User: A tyrosine on the endoribonuclease YbeY hydrogen-bonds to the backbone of a 63-residue minibinder, just where the binder's second helix gives way to its tail. What surrounds it?

Target: MIITRKIRMVMIQGALRQMLCNKIMSITFINQVSGTARIPKAVLLDLFKRTEKLYKKKIREKSISVIFVSENESKKLNSKYRNKAYATNVLSFESFSNDELGDIIICPAVARKQAKDMDVGFVWWLSFLFTHGLLHLIGFDHKTKKQEIKMDDLTKKIICE

Starting binder: SDDLSDEELEALEEILLRMIARIEEEVANGNVENIEAIARLYQYLRVMLRIVRIHRGRAPAYQ

The two are predicted to dock like this:
Amino acid sequence: MIITRKIRMVMIQGALRQMLCNKIMSITFINQVSGTARIPKAVLLDLFKRTEKLYKKKIREKSISVIFVSENESKKLNSKYRNKAYATNVLSFESFSNDELGDIIICPAVARKQAKDMDVGFVWWLSFLFTHGLLHLIGFDHKTKKQEIKMDDLTKKIICE
Amino acid sequence: SDDLSDEELEALEEILLRMIARIEEEVANGNVENIEAIARLYQYLRVMLRIVRIHRGRAPAYQ
């Protein structure tokens, strides 16, 4: 009785996951910012697919989400997790699950200010931030200067094709 | 505005967990009319649950 119930529960969960894996979107966009310029979701999806092609074993068909947040919300999150009282451009949160890679939280207002200050295109800079966040989710790190340079070079390479 | 209180976030997490459990139950009982829509809803609810937990300070950040 107890063993049969556990077997049924595992089989039901397995069947649900198989049905959902065949129908799950690889990337989910959640825009919590209204009244802003259009977010180039198609570009970010293409960058995800390029990265997946290069790092198929690390991504392992897991899904991600991208959340666009206000400056106020970015500041609150950055304060909560990093003890910083200012909005930041991107935060990445790992899922540690078998089917989800994690979440990338982007503040487009901060990204736009930075792109202007650096005299680069907003879409290019957003692409950099997204790809950089994605590389973090798959295990790349920039704790050292060498790691930072390698990660930045790889990010630029993915954006350029 | 765009901020939820700690109490509102907790209530939302409970609602999301109940909705996820309901979908799992309906699928287990064979109630799978329009499986593509159910799969998209299930994925969306799981993403929302993670976001709520992030806003509650329940997730590590890595940047």

Reply: Every structure and binding outcome here is computed, not measured. That tyrosine is the target's Tyr81, beside Phe93. The binder's second helix lays Val47, Ile51 and Ile54 against a largely hydrophobic surface, while its Arg46 and Arg50 form salt bridges with the target's acidic cluster of Asp99, Glu100 and Asp103.

User: Is Arg46 to Tyr with Ile51 to Thr something I'd regret ordering?

Reply: Probably; predicted binding gets far worse. Arg46 pairs with the target's Asp99 and Glu100, and Ile51 rests on its Ile67, but the variant cannot be placed reliably. Lost charge, lost hydrophobic surface or both could be responsible. The starting design stays.

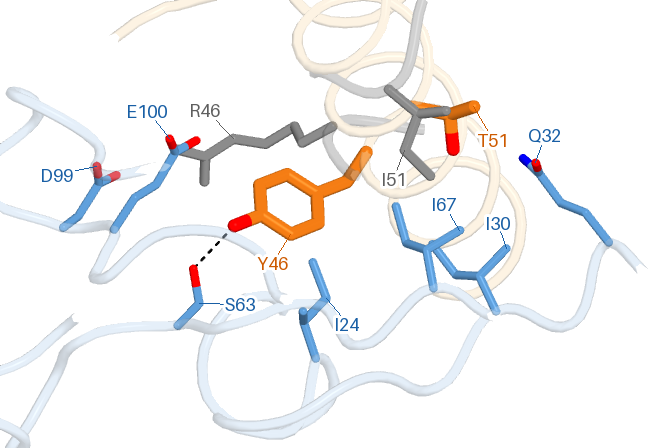
Arg46 to Tyr and Ile51 to Thr, with old side chains gray, new ones orange and target residues, including Ile67, Asp99 and Glu100, blue. These views use one predicted model apiece and draw its polar contacts as dashes; only those that persist from model to model count as bonds in the text.

User: Is binding lower or higher after Pro60 to Ser with Ala61 to Leu?

Reply: Higher, in the prediction. The old residues only graze the target. Now the binder shifts, Ser60 hydrogen-bonds to the target's Glu94 through backbone and side chain, and Leu61 nestles among its Tyr81, Arg82, Leu91 and Phe93. Either swap could help anchor the tail, and both carry forward.

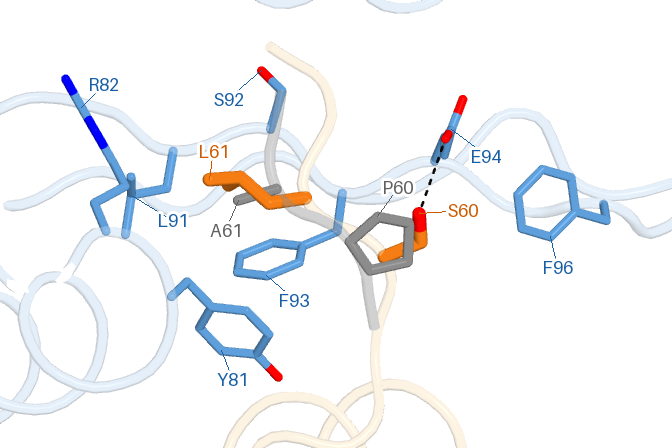
Pro60 to Ser and Ala61 to Leu beside the target's Tyr81, Phe93 and Glu94.

User: In which direction does Glu7 to Pro push binding?

Reply: Nowhere; predicted binding stays put. Neither residue keeps steady contact with the target from this spot in the first helix, which probably explains the indifference. Glu7 stays.

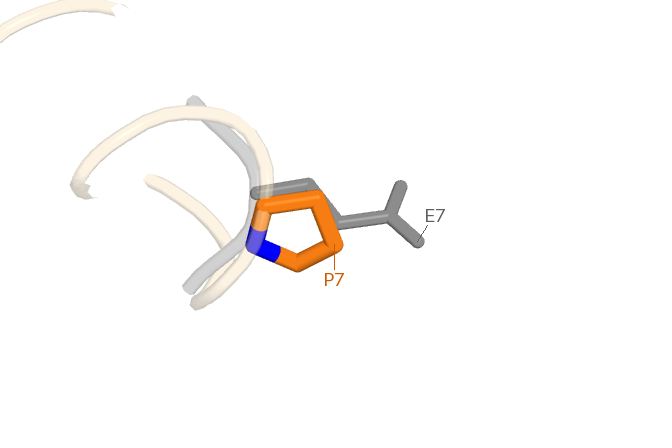
Glu7 to Pro, with no target residue near enough to draw.

User: How does Ala59 to Gly affect the thermodynamic favourability of binding?

Reply: It is essentially unaffected in the model. Glycine gives up alanine's packing on the target's Tyr81 and Phe93, and the binder shifts, but its backbone hydrogen bond to Tyr81 survives. The methyl group seems dispensable, though the swap isn't adopted.

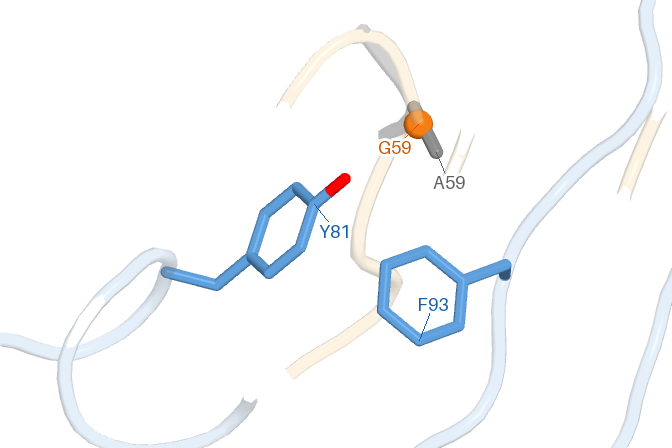
Ala59 to Gly by the target's Tyr81 and Phe93, with the old binder overlaid on the new pose.

User: Would I regret ordering Ser60 to Met?

Reply: Not really; predicted binding is unchanged. Methionine trades serine's side-chain hydrogen bond to the target's Glu94 for packing, while the backbone pairing and the contact with its Phe96 persist. The hydroxyl therefore looks optional. Ser60 remains.

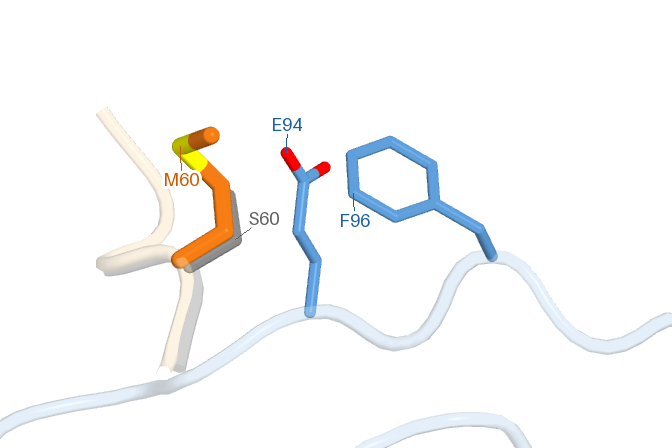
Ser60 to Met next to the target's Glu94 and Phe96.

User: Is binding lower or higher after Arg50 to Phe with Ile54 to Leu?

Reply: Far lower, by prediction. Arg50 bridges to the target's Glu100 and Asp103, and Ile54 fits against its Leu77 and Phe93. No trustworthy complex emerges for the variant. Phenylalanine cannot supply the charge and leucine branches differently, but this round cannot apportion blame. Both are dropped.

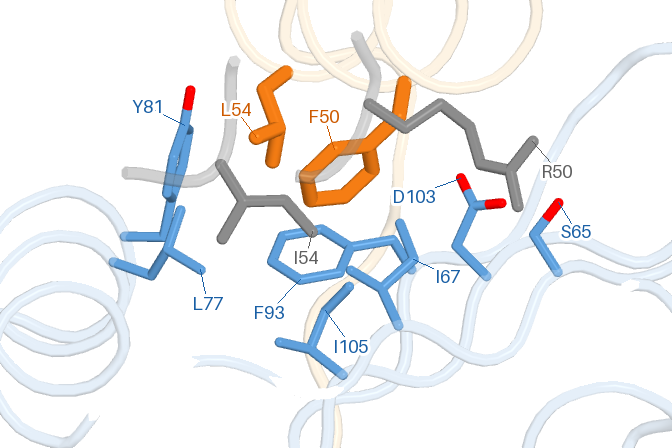
Arg50 to Phe and Ile54 to Leu near the target's Leu77, Phe93 and Asp103.

User: Which way does Glu36 to Asn with Leu61 to Asn push binding?

Reply: Downward, as modelled. Binder position 36 only brushes the target's Lys23 either way. Asn61 leaves leucine's niche among the target's Tyr81, Arg82, Leu91 and Phe93 for Glu94 and Phe96, and the binder shifts. Vacating that mostly hydrophobic niche is the likelier cause, though it isn't isolated. Neither swap is kept.

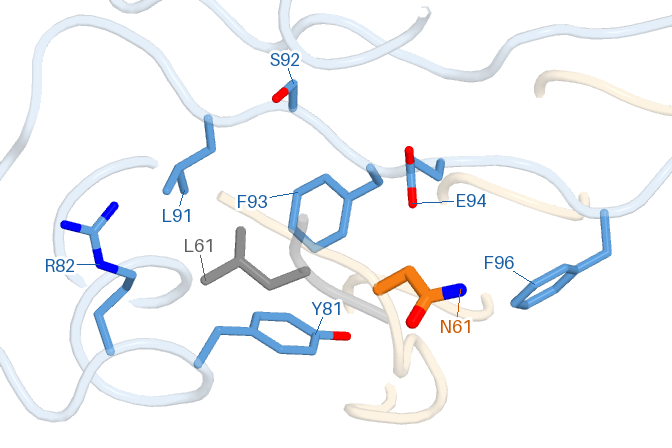
Leu61 to Asn among the target's Tyr81, Leu91, Phe93 and Glu94.

User: What does Val27 to Ile do to the favourability of binding?

Reply: It is predicted to be unaffected. In the first helix, valine touches the target's Ile12 and Leu16, whereas isoleucine touches only Ile12. This hydrophobic contact seems forgiving, and Val27 stays.

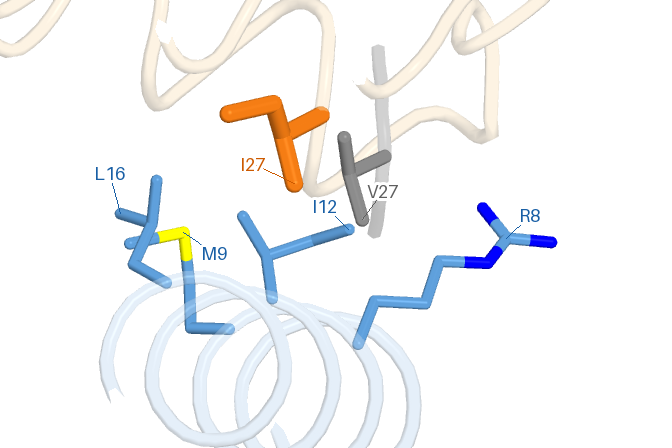
Val27 to Ile facing the target's Ile12 and Leu16.

User: Is Tyr62 to Lys something I'd regret ordering?

Reply: No, it improves predicted binding. This tail position keeps its backbone pairing with the target's Ser92 and its packing on His136. Tyrosine's hydrogen bond to the His136 backbone gives way to a salt bridge with the target's Glu94, so matching that negative charge plausibly explains the gain. Lys62 joins the best design so far.

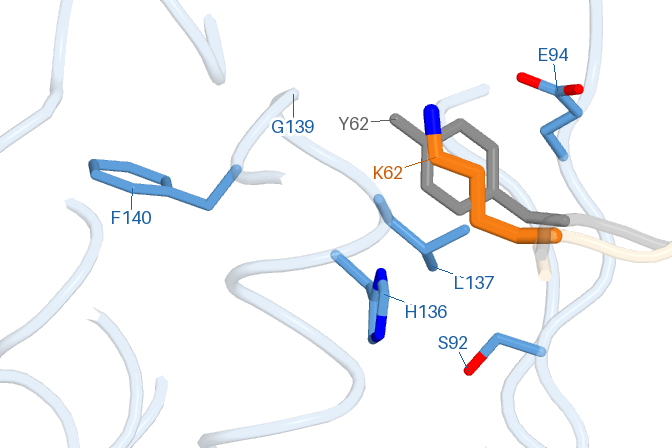
Tyr62 to Lys beside the target's Ser92, Glu94 and His136.

User: Is binding lower or higher after Gln43 to Arg with His55 to Arg?

Reply: Higher, as computed. Both sit in the second helix. Arg43 keeps glutamine's hydrogen bond to the target's Met25 backbone, loses one to Thr28 and adds one to the Cys21 backbone. Arg55 turns a hydrogen bond with the target's Glu73 into a salt bridge. Arginine suits both carbonyls and carboxylates, so either might help. Both carry forward.

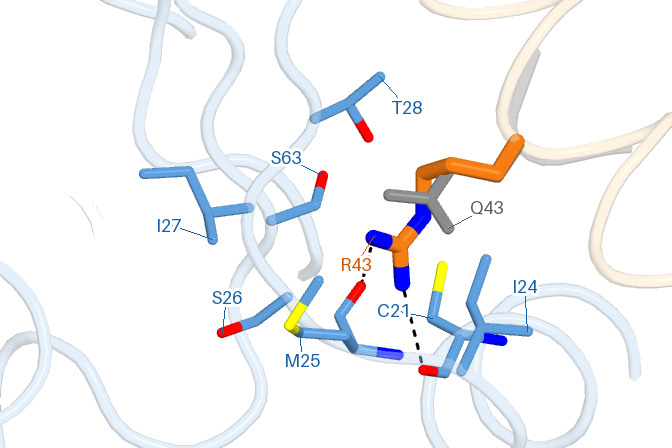
Gln43 to Arg by the target's Cys21, Met25 and Thr28.

User: In which direction does Ile54 to Val push binding?

Reply: Sharply downward, in the prediction. Valine still touches the target's Leu77 and Phe93 and keeps the backbone bond to Tyr81, losing only the packing on Asp103. One missing methyl group may loosen a snug fit, although the contacts hardly explain so large a drop. Ile54 stays.

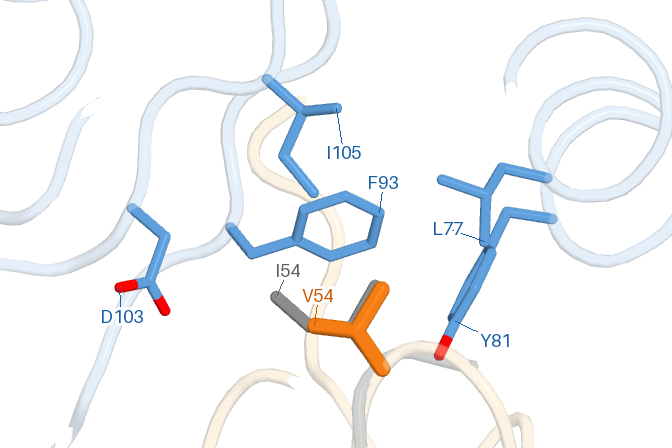
Ile54 to Val against the target's Leu77, Phe93 and Asp103.

User: How is the favourability of binding affected by Arg43 to Tyr?

Reply: It stays about level in the model. Tyrosine abandons the bonds to the target's Cys21 and Met25 backbones, but leans on Leu20 and hydrogen-bonds to Asp99. The new contacts appear to offset the loss. Arg43 is retained.

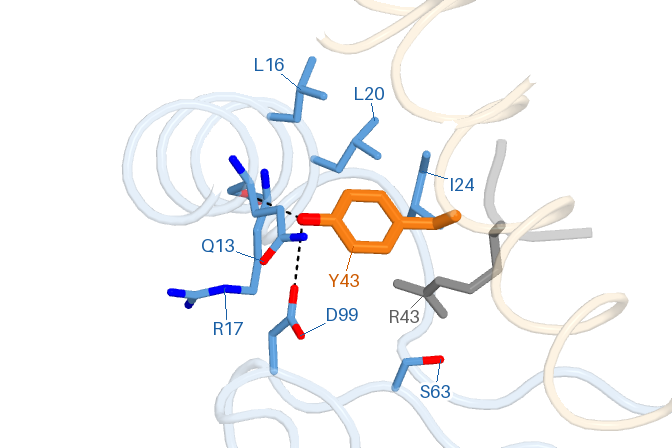
Arg43 to Tyr near the target's Leu20, Ile24 and Asp99.

User: Would I regret ordering Val47 to Phe with Ile51 to Lys?

Reply: Probably; expected binding gets far worse. Val47 sits on the target's Ile30 and Ser65, and Ile51 on its Ile67. The variant's placement is too uncertain to read contacts from. A bulky ring might crowd this surface, or lysine might bury an unpaired charge. Both are discarded.

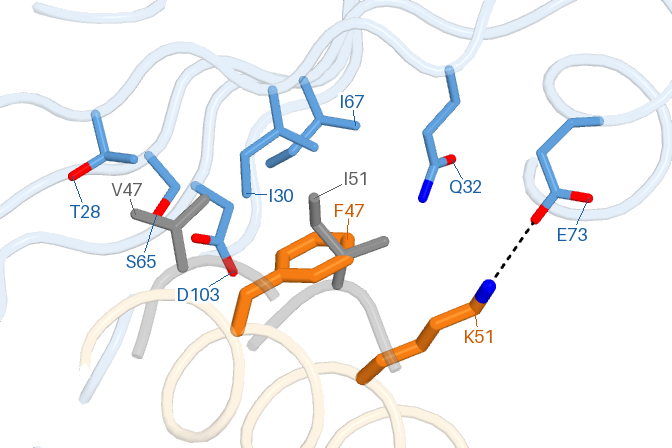
Val47 to Phe and Ile51 to Lys over the target's Ile30, Ser65 and Ile67.

User: Is binding lower or higher after Glu24 to Leu with Arg50 to Met?

Reply: Lower, as predicted. Leu24, in the first helix, replaces a salt bridge to the target's Arg17 with packing. Met50 touches the target's Phe96 but forfeits salt bridges to Glu100 and Asp103 and hydrogen bonds to Phe93 and Ser95. Each swap removes charge pairing, so either could be costly. Neither is kept.

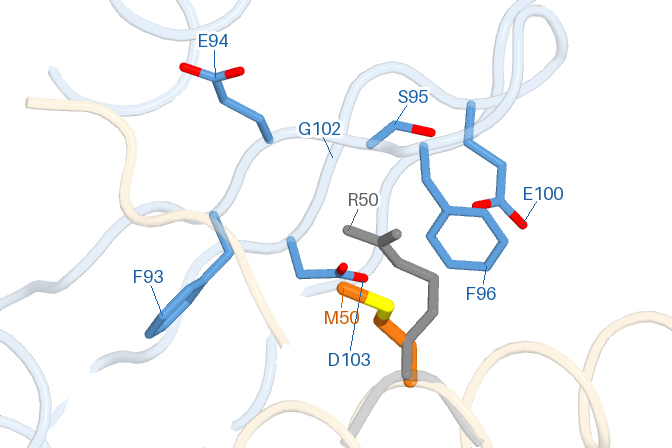
Arg50 to Met by the target's Phe96, Glu100 and Asp103.

User: Which way does Asp2 to Glu push binding?

Reply: Upward, in the model. Near the binder's N-terminus, both residues hydrogen-bond to the target's Ser70 and Lys76 and lie near its like-charged Glu73, so local contacts don't explain the gain. Farther off, the binder's Tyr44 and Val47 pick up packing on the target's Ile30 and Thr28, while Arg50 loses a salt bridge. Glu2 carries forward.

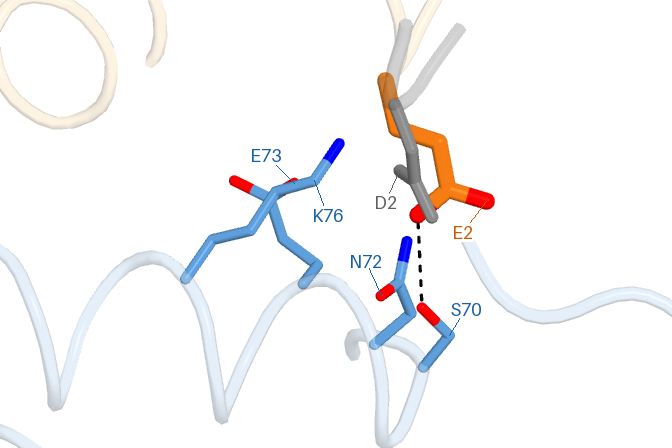
Asp2 to Glu alongside the target's Ser70, Glu73 and Lys76.

User: How does Arg43 to Thr affect the favourability of binding?

Reply: It is predicted to go down. Threonine still touches the target's Ile24 but loses the hydrogen bond to the Met25 backbone. Unlike tyrosine, it finds no substitute partner, perhaps because it is too short. Arg43 stays.

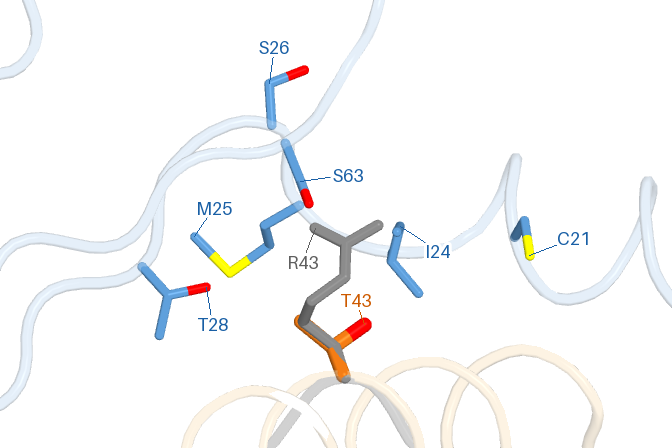
Arg43 to Thr beside the target's Ile24 and Met25.

User: Is Ile35 to Gln with Ile51 to Tyr something I'd regret ordering?

Reply: Not really; modelled binding is unchanged. Gln35, early in the second helix, loses the packing on the target's Lys23. Tyr51 keeps the target's Ile67 and spreads onto Gln32, Val69 and Ile105. A ring apparently fits there, though a gain and a loss may be cancelling. Neither is adopted.

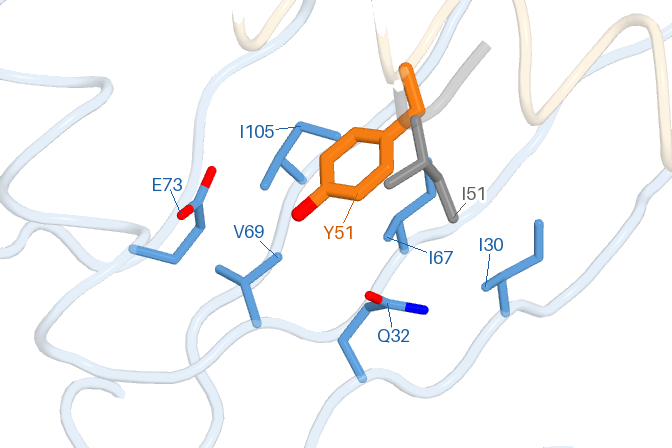
Ile51 to Tyr among the target's Gln32, Ile67, Val69 and Ile105.

User: Is binding lower or higher after Asn34 to Asp?

Reply: Neither; the prediction is essentially the same. This residue, in the loop between the binder's helices, has no lasting target contact in either form, so the added charge presumably goes unnoticed. Asn34 remains.

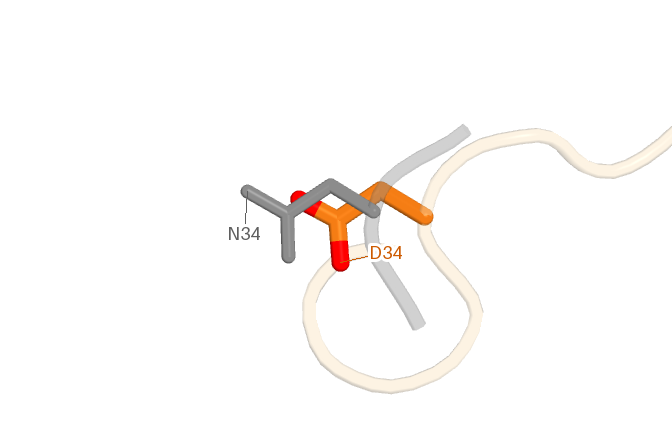
Asn34 to Asp, with no target residue within drawing range.

User: In which direction does Lys62 to Asn push binding?

Reply: Downward, as computed. Asparagine keeps the backbone pairing with the target's Ser92 and even adds packing on Phe93 and Leu137, but the salt bridge to Glu94 disappears. Since lysine outranks both tyrosine and asparagine, its charge probably matters. Lys62 stays.

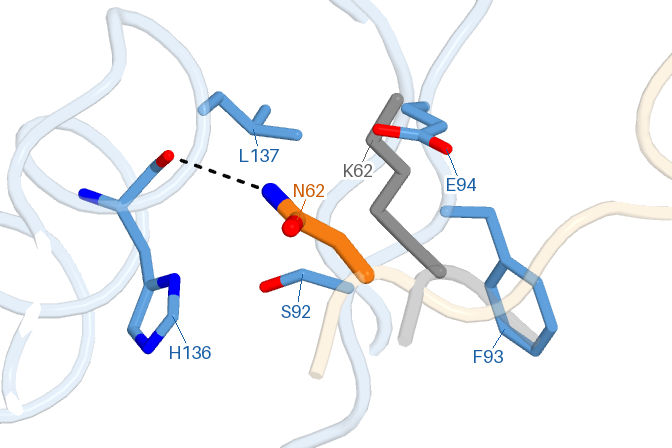
Lys62 to Asn near the target's Ser92, Glu94 and His136.

User: Which design comes out best overall?

Reply: The one carrying Asp2 to Glu, Gln43 to Arg, His55 to Arg, Pro60 to Ser, Ala61 to Leu and Tyr62 to Lys. It is predicted to bind far better than the start, with a confidently modelled interface.

Final binder: SEDLSDEELEALEEILLRMIARIEEEVANGNVENIEAIARLYRYLRVMLRIVRIRRGRASLKQ

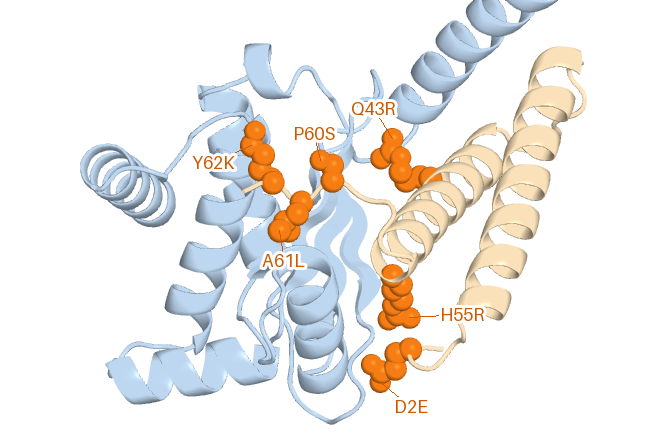
The final complex, with the target pale blue, the binder pale orange and side chains that differ from the start as orange spheres.

User: What does this target want from a binder?

Reply: The predictions favor a second helix that combines closely fitted hydrophobic residues with arginines. Ile54 is the clearest requirement, since even valine costs a great deal. Val47 and Ile51 cover the target's Ile30 and Ile67, with apparent room for tyrosine at binder position 51. Arg46 and Arg50 face the target's acidic cluster and Arg55 its Glu73, though each was changed only alongside another residue. Binder position 43 seems to need reach and a hydrogen bond, which arginine or tyrosine provides.

In the tail, they favor backbone bonds to the target's Tyr81, Ser92 and Glu94, a hydrophobic Leu61 tucked beside that tyrosine, and a positive Lys62 paired with Glu94.

They argue against shortening Ile54 or Arg43 and against neutralising Lys62. Paired swaps also caution against removing the charge at binder positions 46 or 50, enlarging Val47, putting threonine or lysine at 51, or making Leu61 polar. Swaps at binder positions 7 and 34, away from the target, bring no predicted benefit.